# Side-chain swaps in a minibinder for a CheW-like protein

The target is a CheW-like domain-containing protein from Trichococcus.

Target sequence: MKKFIVFICSQQQFAIPIEIIEKILPLGKATLIPEASPYVAGVIQYNGDTMPIVDLSKRLFDNEMEITELSKIIVVSDNDLRFGIAVDSVVSVSEFDEELPTVNGNVENKVQYIEHLFKTDTDIIIHIDINALFHPDGREELVALNG

Starting binder: MSEKLEKILEEVKKGAIINPDDPNEFTVDGQTYKYYPELGQILFQGVLFSPKAKEYYEEFQTLSDEESKEFVKRLNQ

Nothing here was measured in a lab: every structure and outcome is a computed prediction.

## The binder's central strands and loops

Q: Are tyrosine in place of Gln31 and aspartate in place of Glu38 likely to make the binder stickier toward the target?

A: Yes, likely far stickier, and this variant becomes the running best. The starting binder has no reliable placement, whereas this one settles on the target. Contacts do not explain why: Tyr31, in the second strand, makes no lasting contact, and Asp38, in a loop, only grazes the target's Glu22 and Lys23.

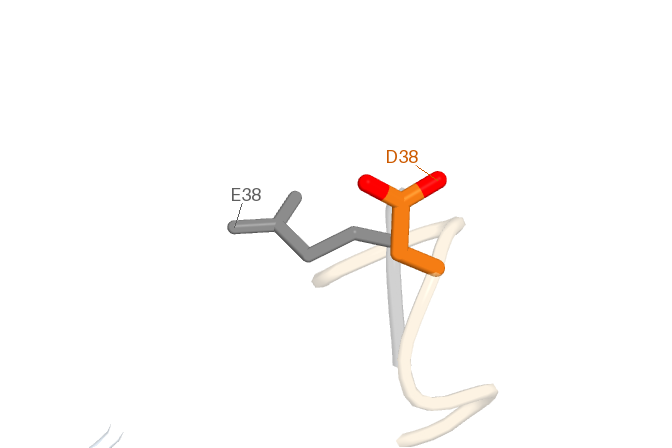
Aspartate in place of Glu38, with the old side chain gray and the new one orange; target residues, blue in the close-ups, are too distant to appear here. The close-ups each come from a single predicted structure, whose polar contacts are dashed; the text goes by what most predictions agree on, which may be fewer bonds.

Q: What is the predicted net effect on binding of arginine in place of Pro37, isoleucine in place of Val47 and aspartate in place of Gln61?

A: A large net loss. The variant cannot be placed reliably. Previously, Pro37 brushed the target's Lys23, Val47 rested on its Phe96 and Thr120, and Gln61 lay against its Lys72 with a hydrogen bond involving backbone. Any of the swaps could be responsible.

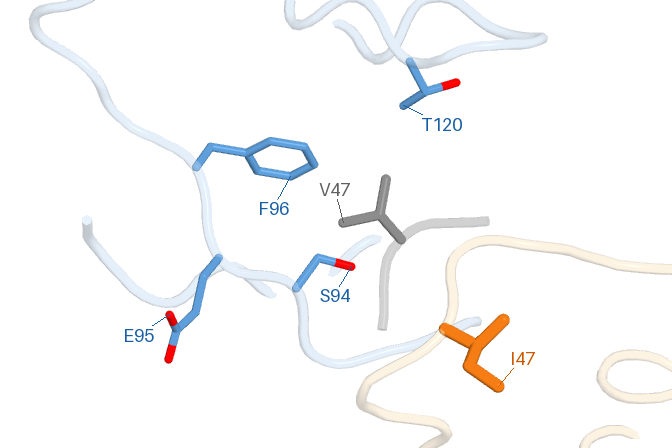
Isoleucine in place of Val47, overlaid on the earlier pose near the target's Ser94, Glu95, Phe96 and Thr120.

Q: What happens to predicted binding with phenylalanine in place of Gln41 and leucine in place of Phe49?

A: It likely goes down. In the third strand, Gln41 touched the target's Ile24, and the ring also reaches Leu25, Pro26 and Lys72. Leu49, in a loop, loses its predecessor's contact with the target's Val91. Touching more of the target does not ensure a better design.

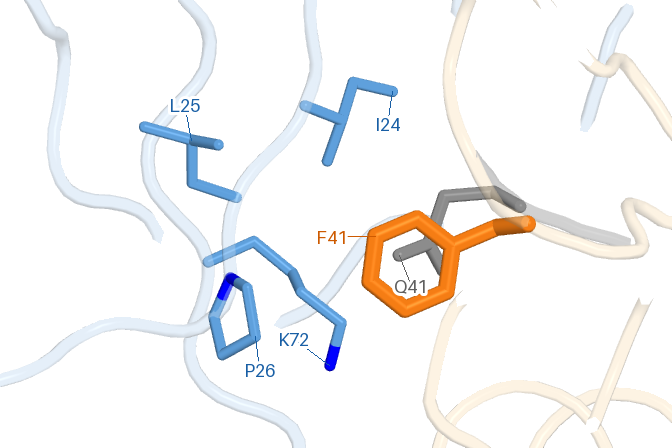
Phenylalanine in place of Gln41, beside the target's Ile24, Leu25, Pro26 and Lys72.

Q: Good or bad for predicted binding: asparagine in place of Phe44, isoleucine in place of Tyr57 and leucine in place of Glu58?

A: Bad. Asn44 preserves the backbone pairing with the target's Val93, and Leu58 still meets its Leu70. Ile57, in the second helix, retains the target's Val91 but gives up tyrosine's packing on Val90 and hydrogen bonds to Ser89 and the Val90 backbone. Losing the ring and hydroxyl is a plausible cause.

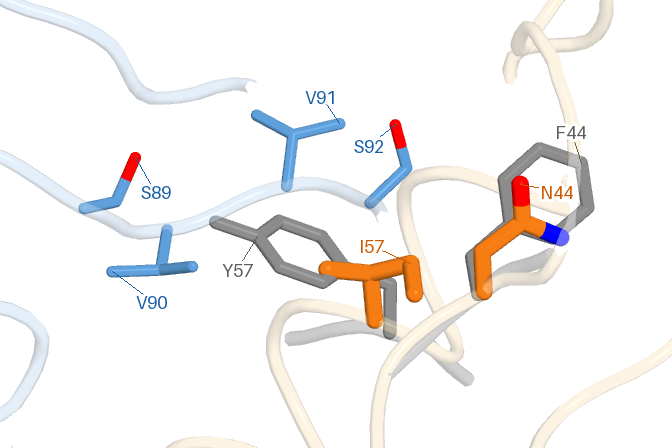
Asparagine in place of Phe44 and isoleucine in place of Tyr57, along the target's Ser89, Val90, Val91 and Ser92.

Q: Are serine in place of Gln41 and leucine in place of Phe49 likely to make the binder stickier?

A: Yes, likely stickier, and both swaps enter the running best. Ser41 only skims the target's Ile24, and Leu49 again lacks a lasting contact. This variant differs from the Phe41 variant only at position 41, so serine suits that site better than phenylalanine, perhaps because bulk there hinders the fit nearby.

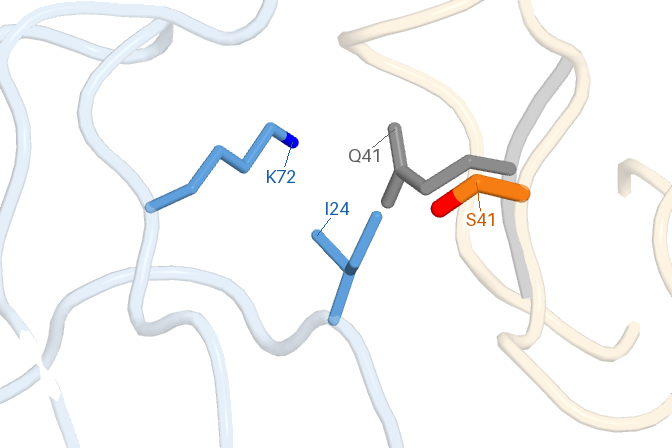
Serine in place of Gln41, near the target's Ile24 and Lys72.

## Along the target's strand at Val93

Q: What net effect on binding is expected from histidine in place of Gly46 and leucine in place of Glu58?

A: A large net loss, with no dependable pose. Gly46 paired its backbone with the target's Val93 and hydrogen-bonded to Ser92 and Ser94. Glycine allows loop shapes that other residues resist, so histidine may disturb this arrangement. Leu58 appeared in an earlier variant that kept its pose, which casts more suspicion on His46.

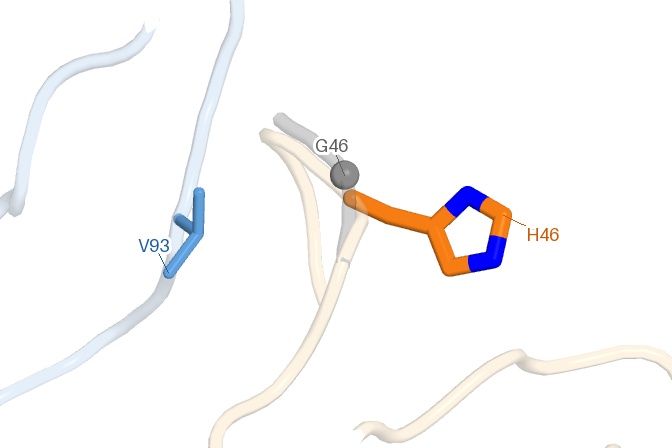
Histidine in place of Gly46, overlaid on the earlier pose beside the target's Val93.

Q: What happens to modelled binding with leucine in place of Ile8, serine in place of Val47 and lysine in place of Leu48?

A: It likely goes up, and the running best takes on all these swaps. Leu48 hardly reached the target's Thr122, but the longer, polar lysine hydrogen-bonds to it. Ser47 trades packing on the target's Thr120 for a light touch on Ser94, and the binder's Gln45 now rests on the target's Val93. Position 8, in the first helix, has no lasting contact either way. The new bond may help, though its share is not isolated.

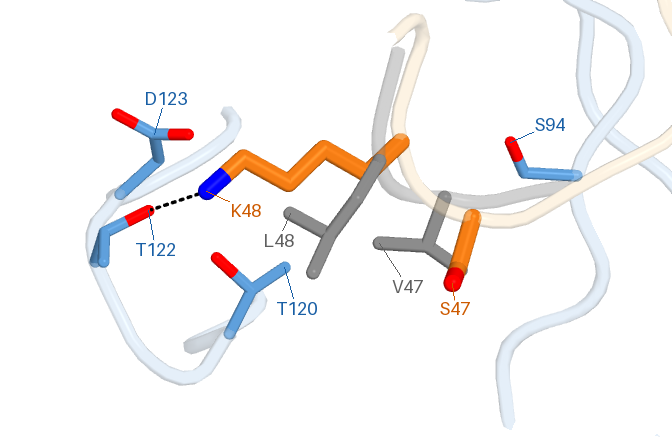
Serine in place of Val47 and lysine in place of Leu48, near the target's Ser94, Thr120, Thr122 and Asp123.

Q: Good or bad for predicted binding: glutamate in place of Asp38 and leucine in place of Tyr57?

A: Bad. Position 38 remains marginal. Leu57 keeps the target's Val91 but neither packs against nor hydrogen-bonds to Val90. The backbone pairing also shifts: the binder's Gly46 releases the target's Val93, while its Phe44 gains Val91. Tyrosine may help hold the chains in register.

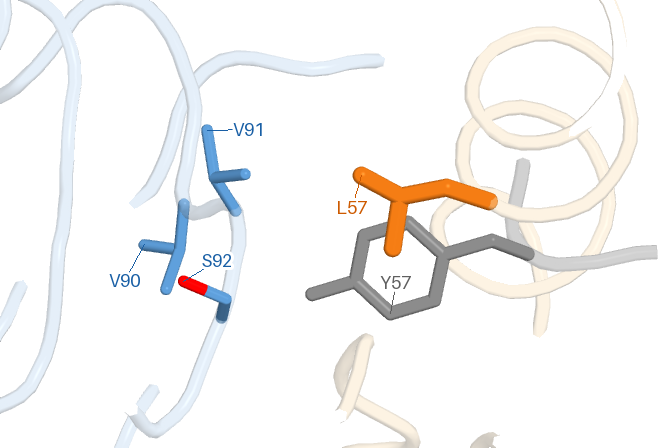
Leucine in place of Tyr57, beside the target's Val90, Val91 and Ser92.

## Around the target's Lys23 and Ile24

Q: Are alanine in place of Gly40 and tyrosine in place of Asp65 likely to make the binder stickier?

A: No, likely far less sticky. Asp65, in the third helix, formed a salt bridge with the target's Lys23, and uncharged tyrosine finds no lasting contact in return. Ala40 grazes that lysine as glycine did, although its methyl group could strain the backbone.

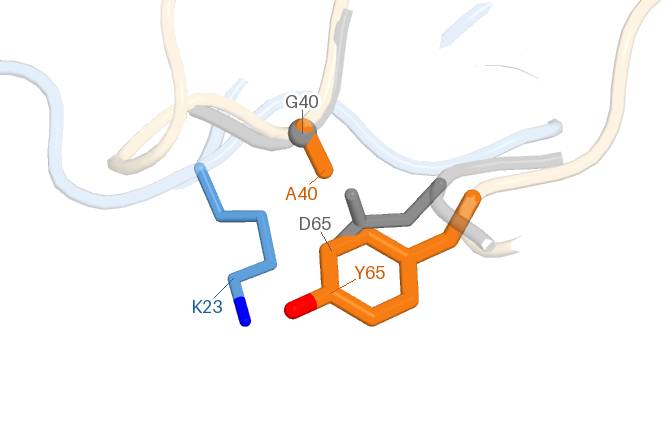
Tyrosine in place of Asp65 and alanine in place of Gly40, near the target's Lys23.

Q: What is the predicted net effect on binding of tyrosine in place of both Leu39 and Leu43?

A: A large net loss, and the pose becomes uncertain. Leu39 nestled against the target's Ile18, Ile21 and Ile24 and paired backbones with Ile24. Leu43, in the third strand, spanned the target's Ile24 and Val93. Rigid rings with polar tips may fit this hydrophobic patch poorly.

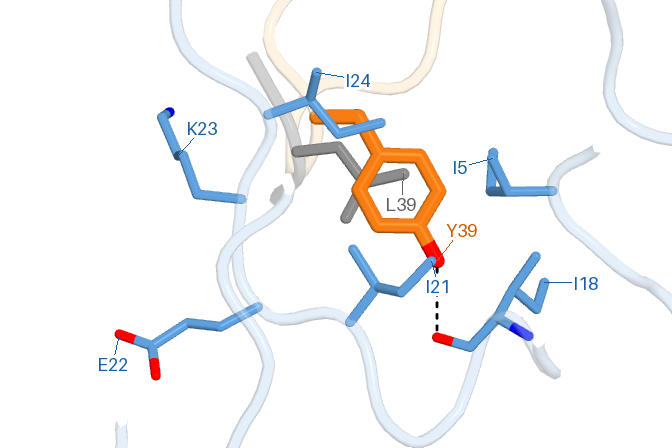
Tyrosine in place of Leu39, among the target's Ile5, Ile18 and Ile21 through Ile24.

Q: What happens to predicted binding with isoleucine in place of Leu39, alanine in place of Leu43 and arginine in place of Gln61?

A: It likely drops sharply, with no reliable placement. Isoleucine branches nearer the backbone than leucine, alanine is probably too short to span the target's Ile24 and Val93, and arginine brings positive charge near its Lys72. Each could contribute.

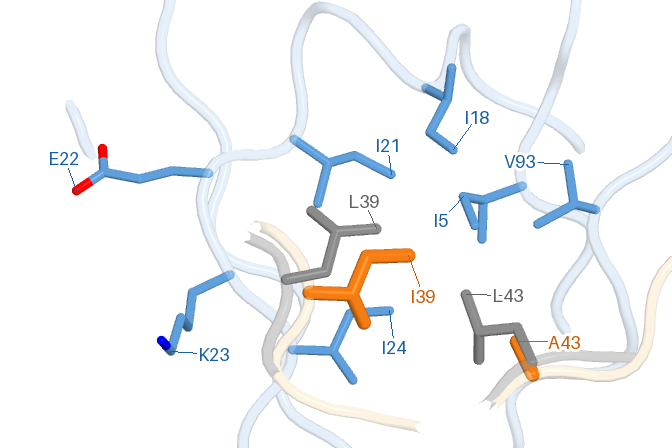
Isoleucine in place of Leu39 and alanine in place of Leu43, overlaid on the earlier pose near the target's Ile5, Ile18, Ile21, Ile24 and Val93.

Q: Good or bad for modelled binding: methionine in place of Leu39, tryptophan in place of Phe44 and glutamine in place of Glu58?

A: Bad. Met39 keeps leucine's contacts and adds the target's Ile5, Trp44 adds its Val91, and Gln58 stays on its Leu70. However, the binder's Gln61 leaves the packing against the target's Lys72 and takes over Val90 from Tyr57. That rearrangement may outweigh the added contacts.

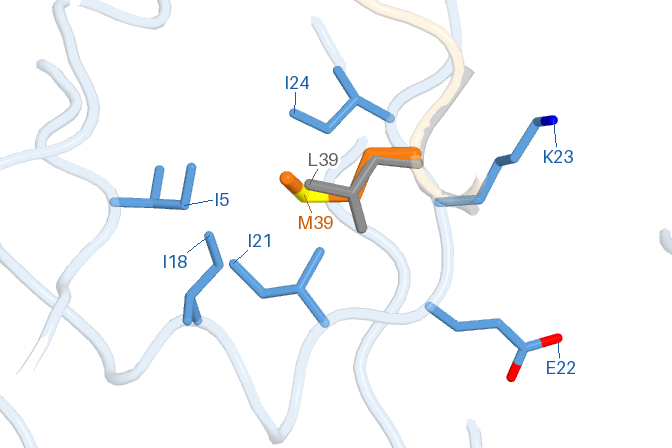
Methionine in place of Leu39, among the target's Ile5, Ile18 and Ile21 through Ile24.

## The binder's helices and neighbouring loops

Q: Are aspartate in place of Tyr36 and asparagine in place of Gln61 likely to make the binder stickier?

A: No, likely much less sticky. Tyr36, in the second strand, covered the target's Ile18 and Val93, and the short, charged aspartate holds neither. Asn61 retains the target's Lys72 and hydrogen-bonds to its Val90 backbone, while Tyr57 loses that bond. The lost hydrophobic cover is a plausible cause.

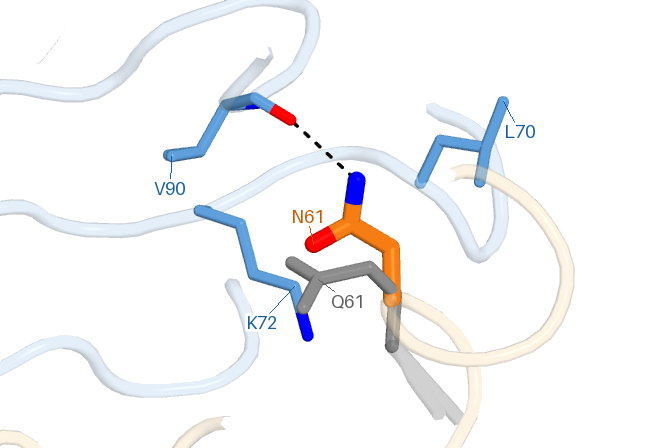
Asparagine in place of Gln61, near the target's Leu70, Lys72 and Val90.

Q: What net effect on binding is expected from methionine in place of Pro37, phenylalanine in place of Leu49 and asparagine in place of Asp65?

A: A large net loss. Position 37 still skims the target's Lys23, and position 49, where leucine now packs on its Val91, keeps that contact. Neutral Asn65 forfeits the salt bridge and only brushes the target's Lys23, Ile24 and Leu25. Removing proline may also loosen the loop carrying Leu39.

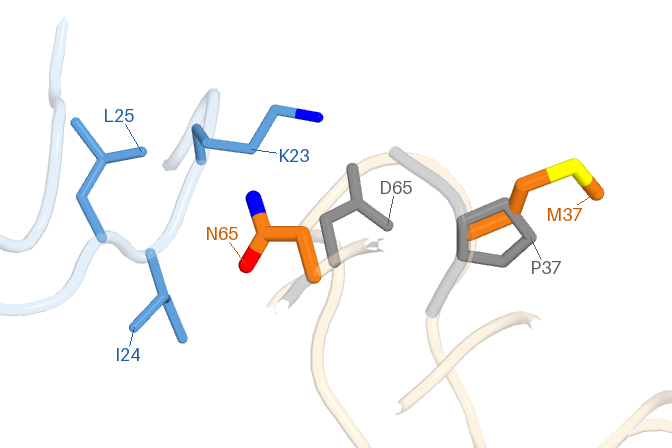
Asparagine in place of Asp65 and methionine in place of Pro37, near the target's Lys23, Ile24 and Leu25.

Q: What happens to predicted binding with leucine in place of Gly46 and asparagine in place of Tyr57?

A: It likely falls a long way. Leu46 still pairs with the target's Val93 but loses the bond to Ser94. Asn57 hydrogen-bonds to the backbone of the target's Val90 and Val91 without tyrosine's packing, suggesting that hydrogen bonds alone are insufficient here. A new salt bridge from the binder's Lys4 to the target's Glu69 does not rescue the variant.

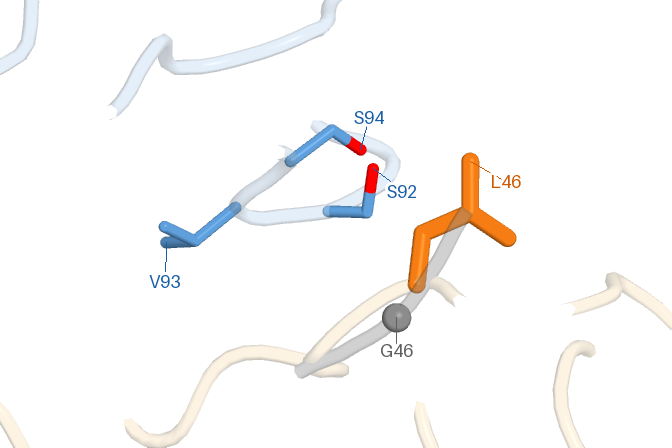
Leucine in place of Gly46, beside the target's Ser92, Val93 and Ser94.

## On and beside the isoleucine patch

Q: Good or bad for predicted binding: glutamine in place of Leu39 and methionine in place of Leu43?

A: Very bad. Gln39 keeps leucine's contacts and adds a hydrogen bond to the target's Ile21 backbone, while Met43 additionally reaches its Ile5. Burying a polar amide among isoleucines may cost more than that bond repays, though methionine could share the blame.

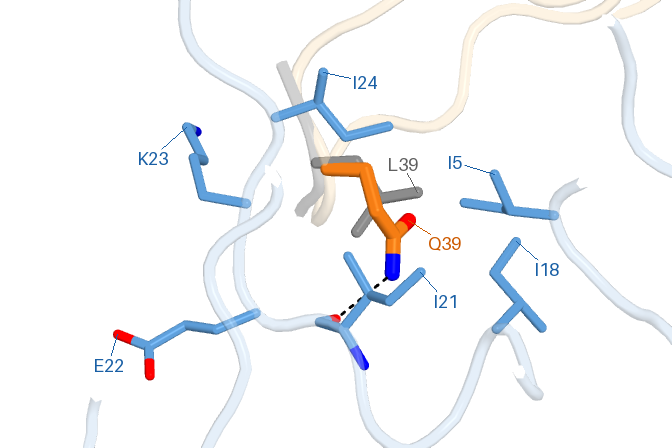
Glutamine in place of Leu39, among the target's Ile5, Ile18 and Ile21 through Ile24.

Q: Are valine in place of Ser41 and alanine in place of Leu49 likely to make the binder stickier?

A: No, likely less sticky. Val41 packs on the target's Ile24, but the binder's Leu43 loses that contact. Ala49 falls short of the target's Val91, and Tyr57 cedes the target's Val90 to Gln61. Added bulk at 41 may again interfere, though the smaller residue at 49 could also matter.

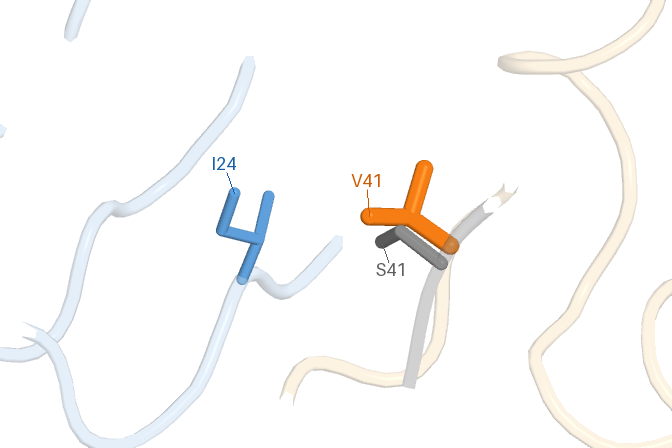
Valine in place of Ser41, against the target's Ile24.

Q: What is the predicted net effect on binding of glutamate in place of Asp38, aspartate in place of Glu58 and tryptophan in place of Asp65?

A: Essentially no net effect, so the running best stands. Positions 38 and 58 keep their charges and contacts. Trp65 loses the salt bridge but lies against the target's Lys23 and Leu25 and hydrogen-bonds to its Ile24 backbone. These contacts may supply compensation that tyrosine and asparagine did not.

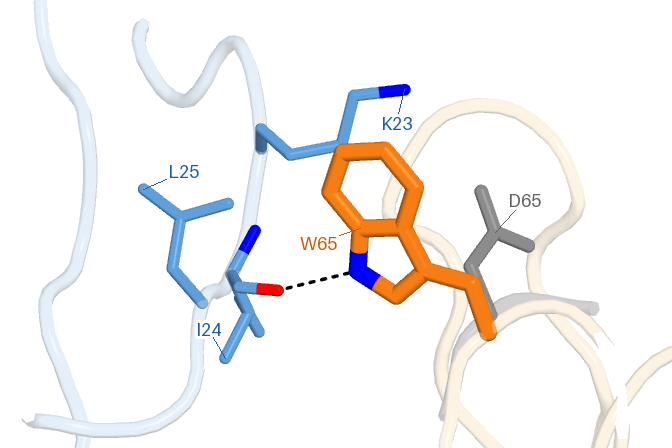
Tryptophan in place of Asp65, beside the target's Lys23, Ile24 and Leu25.

## What the target wants

The best design overall carries Leu8, Tyr31, Asp38, Ser41, Ser47, Lys48 and Leu49. It is predicted to bind far better than the starting binder, with a confidently modelled interface.

Final binder: MSEKLEKLLEEVKKGAIINPDDPNEFTVDGYTYKYYPDLGSILFQGSKLSPKAKEYYEEFQTLSDEESKEFVKRLNQ

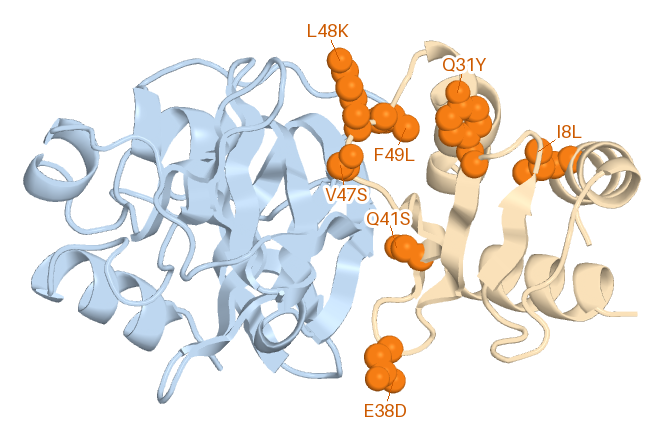
The final complex, with the target pale blue, the binder pale orange and side chains that differ from the start as orange spheres.

The predictions favor hydrophobic cover over the target's Ile18, Ile21, Ile24 and Val93, supplied by the binder's Tyr36, Leu39 and Leu43. They also favor keeping the backbone pairing of Leu39 with the target's Ile24, and of Phe44 and Gly46 with its Val93. Tyrosine at 57 offers both packing and a hydrogen bond at the target's Val90, and joins Leu49 on Val91.

At the rim, the favored binder has a small serine at 41, Lys48 reaching the target's Thr122 and Gln61 against its Lys72. Position 65 appears to need a real contact with the target's Lys23, through either aspartate's charge or tryptophan's broad ring.

The predictions argue against polar or reshaped side chains at 39 and 43, aspartate at 36, bulk at 41 or 46, and replacing Tyr57. Because the swaps came in groups, most of these preferences are inferences, but extra contacts repeatedly fail to deliver better predicted binding.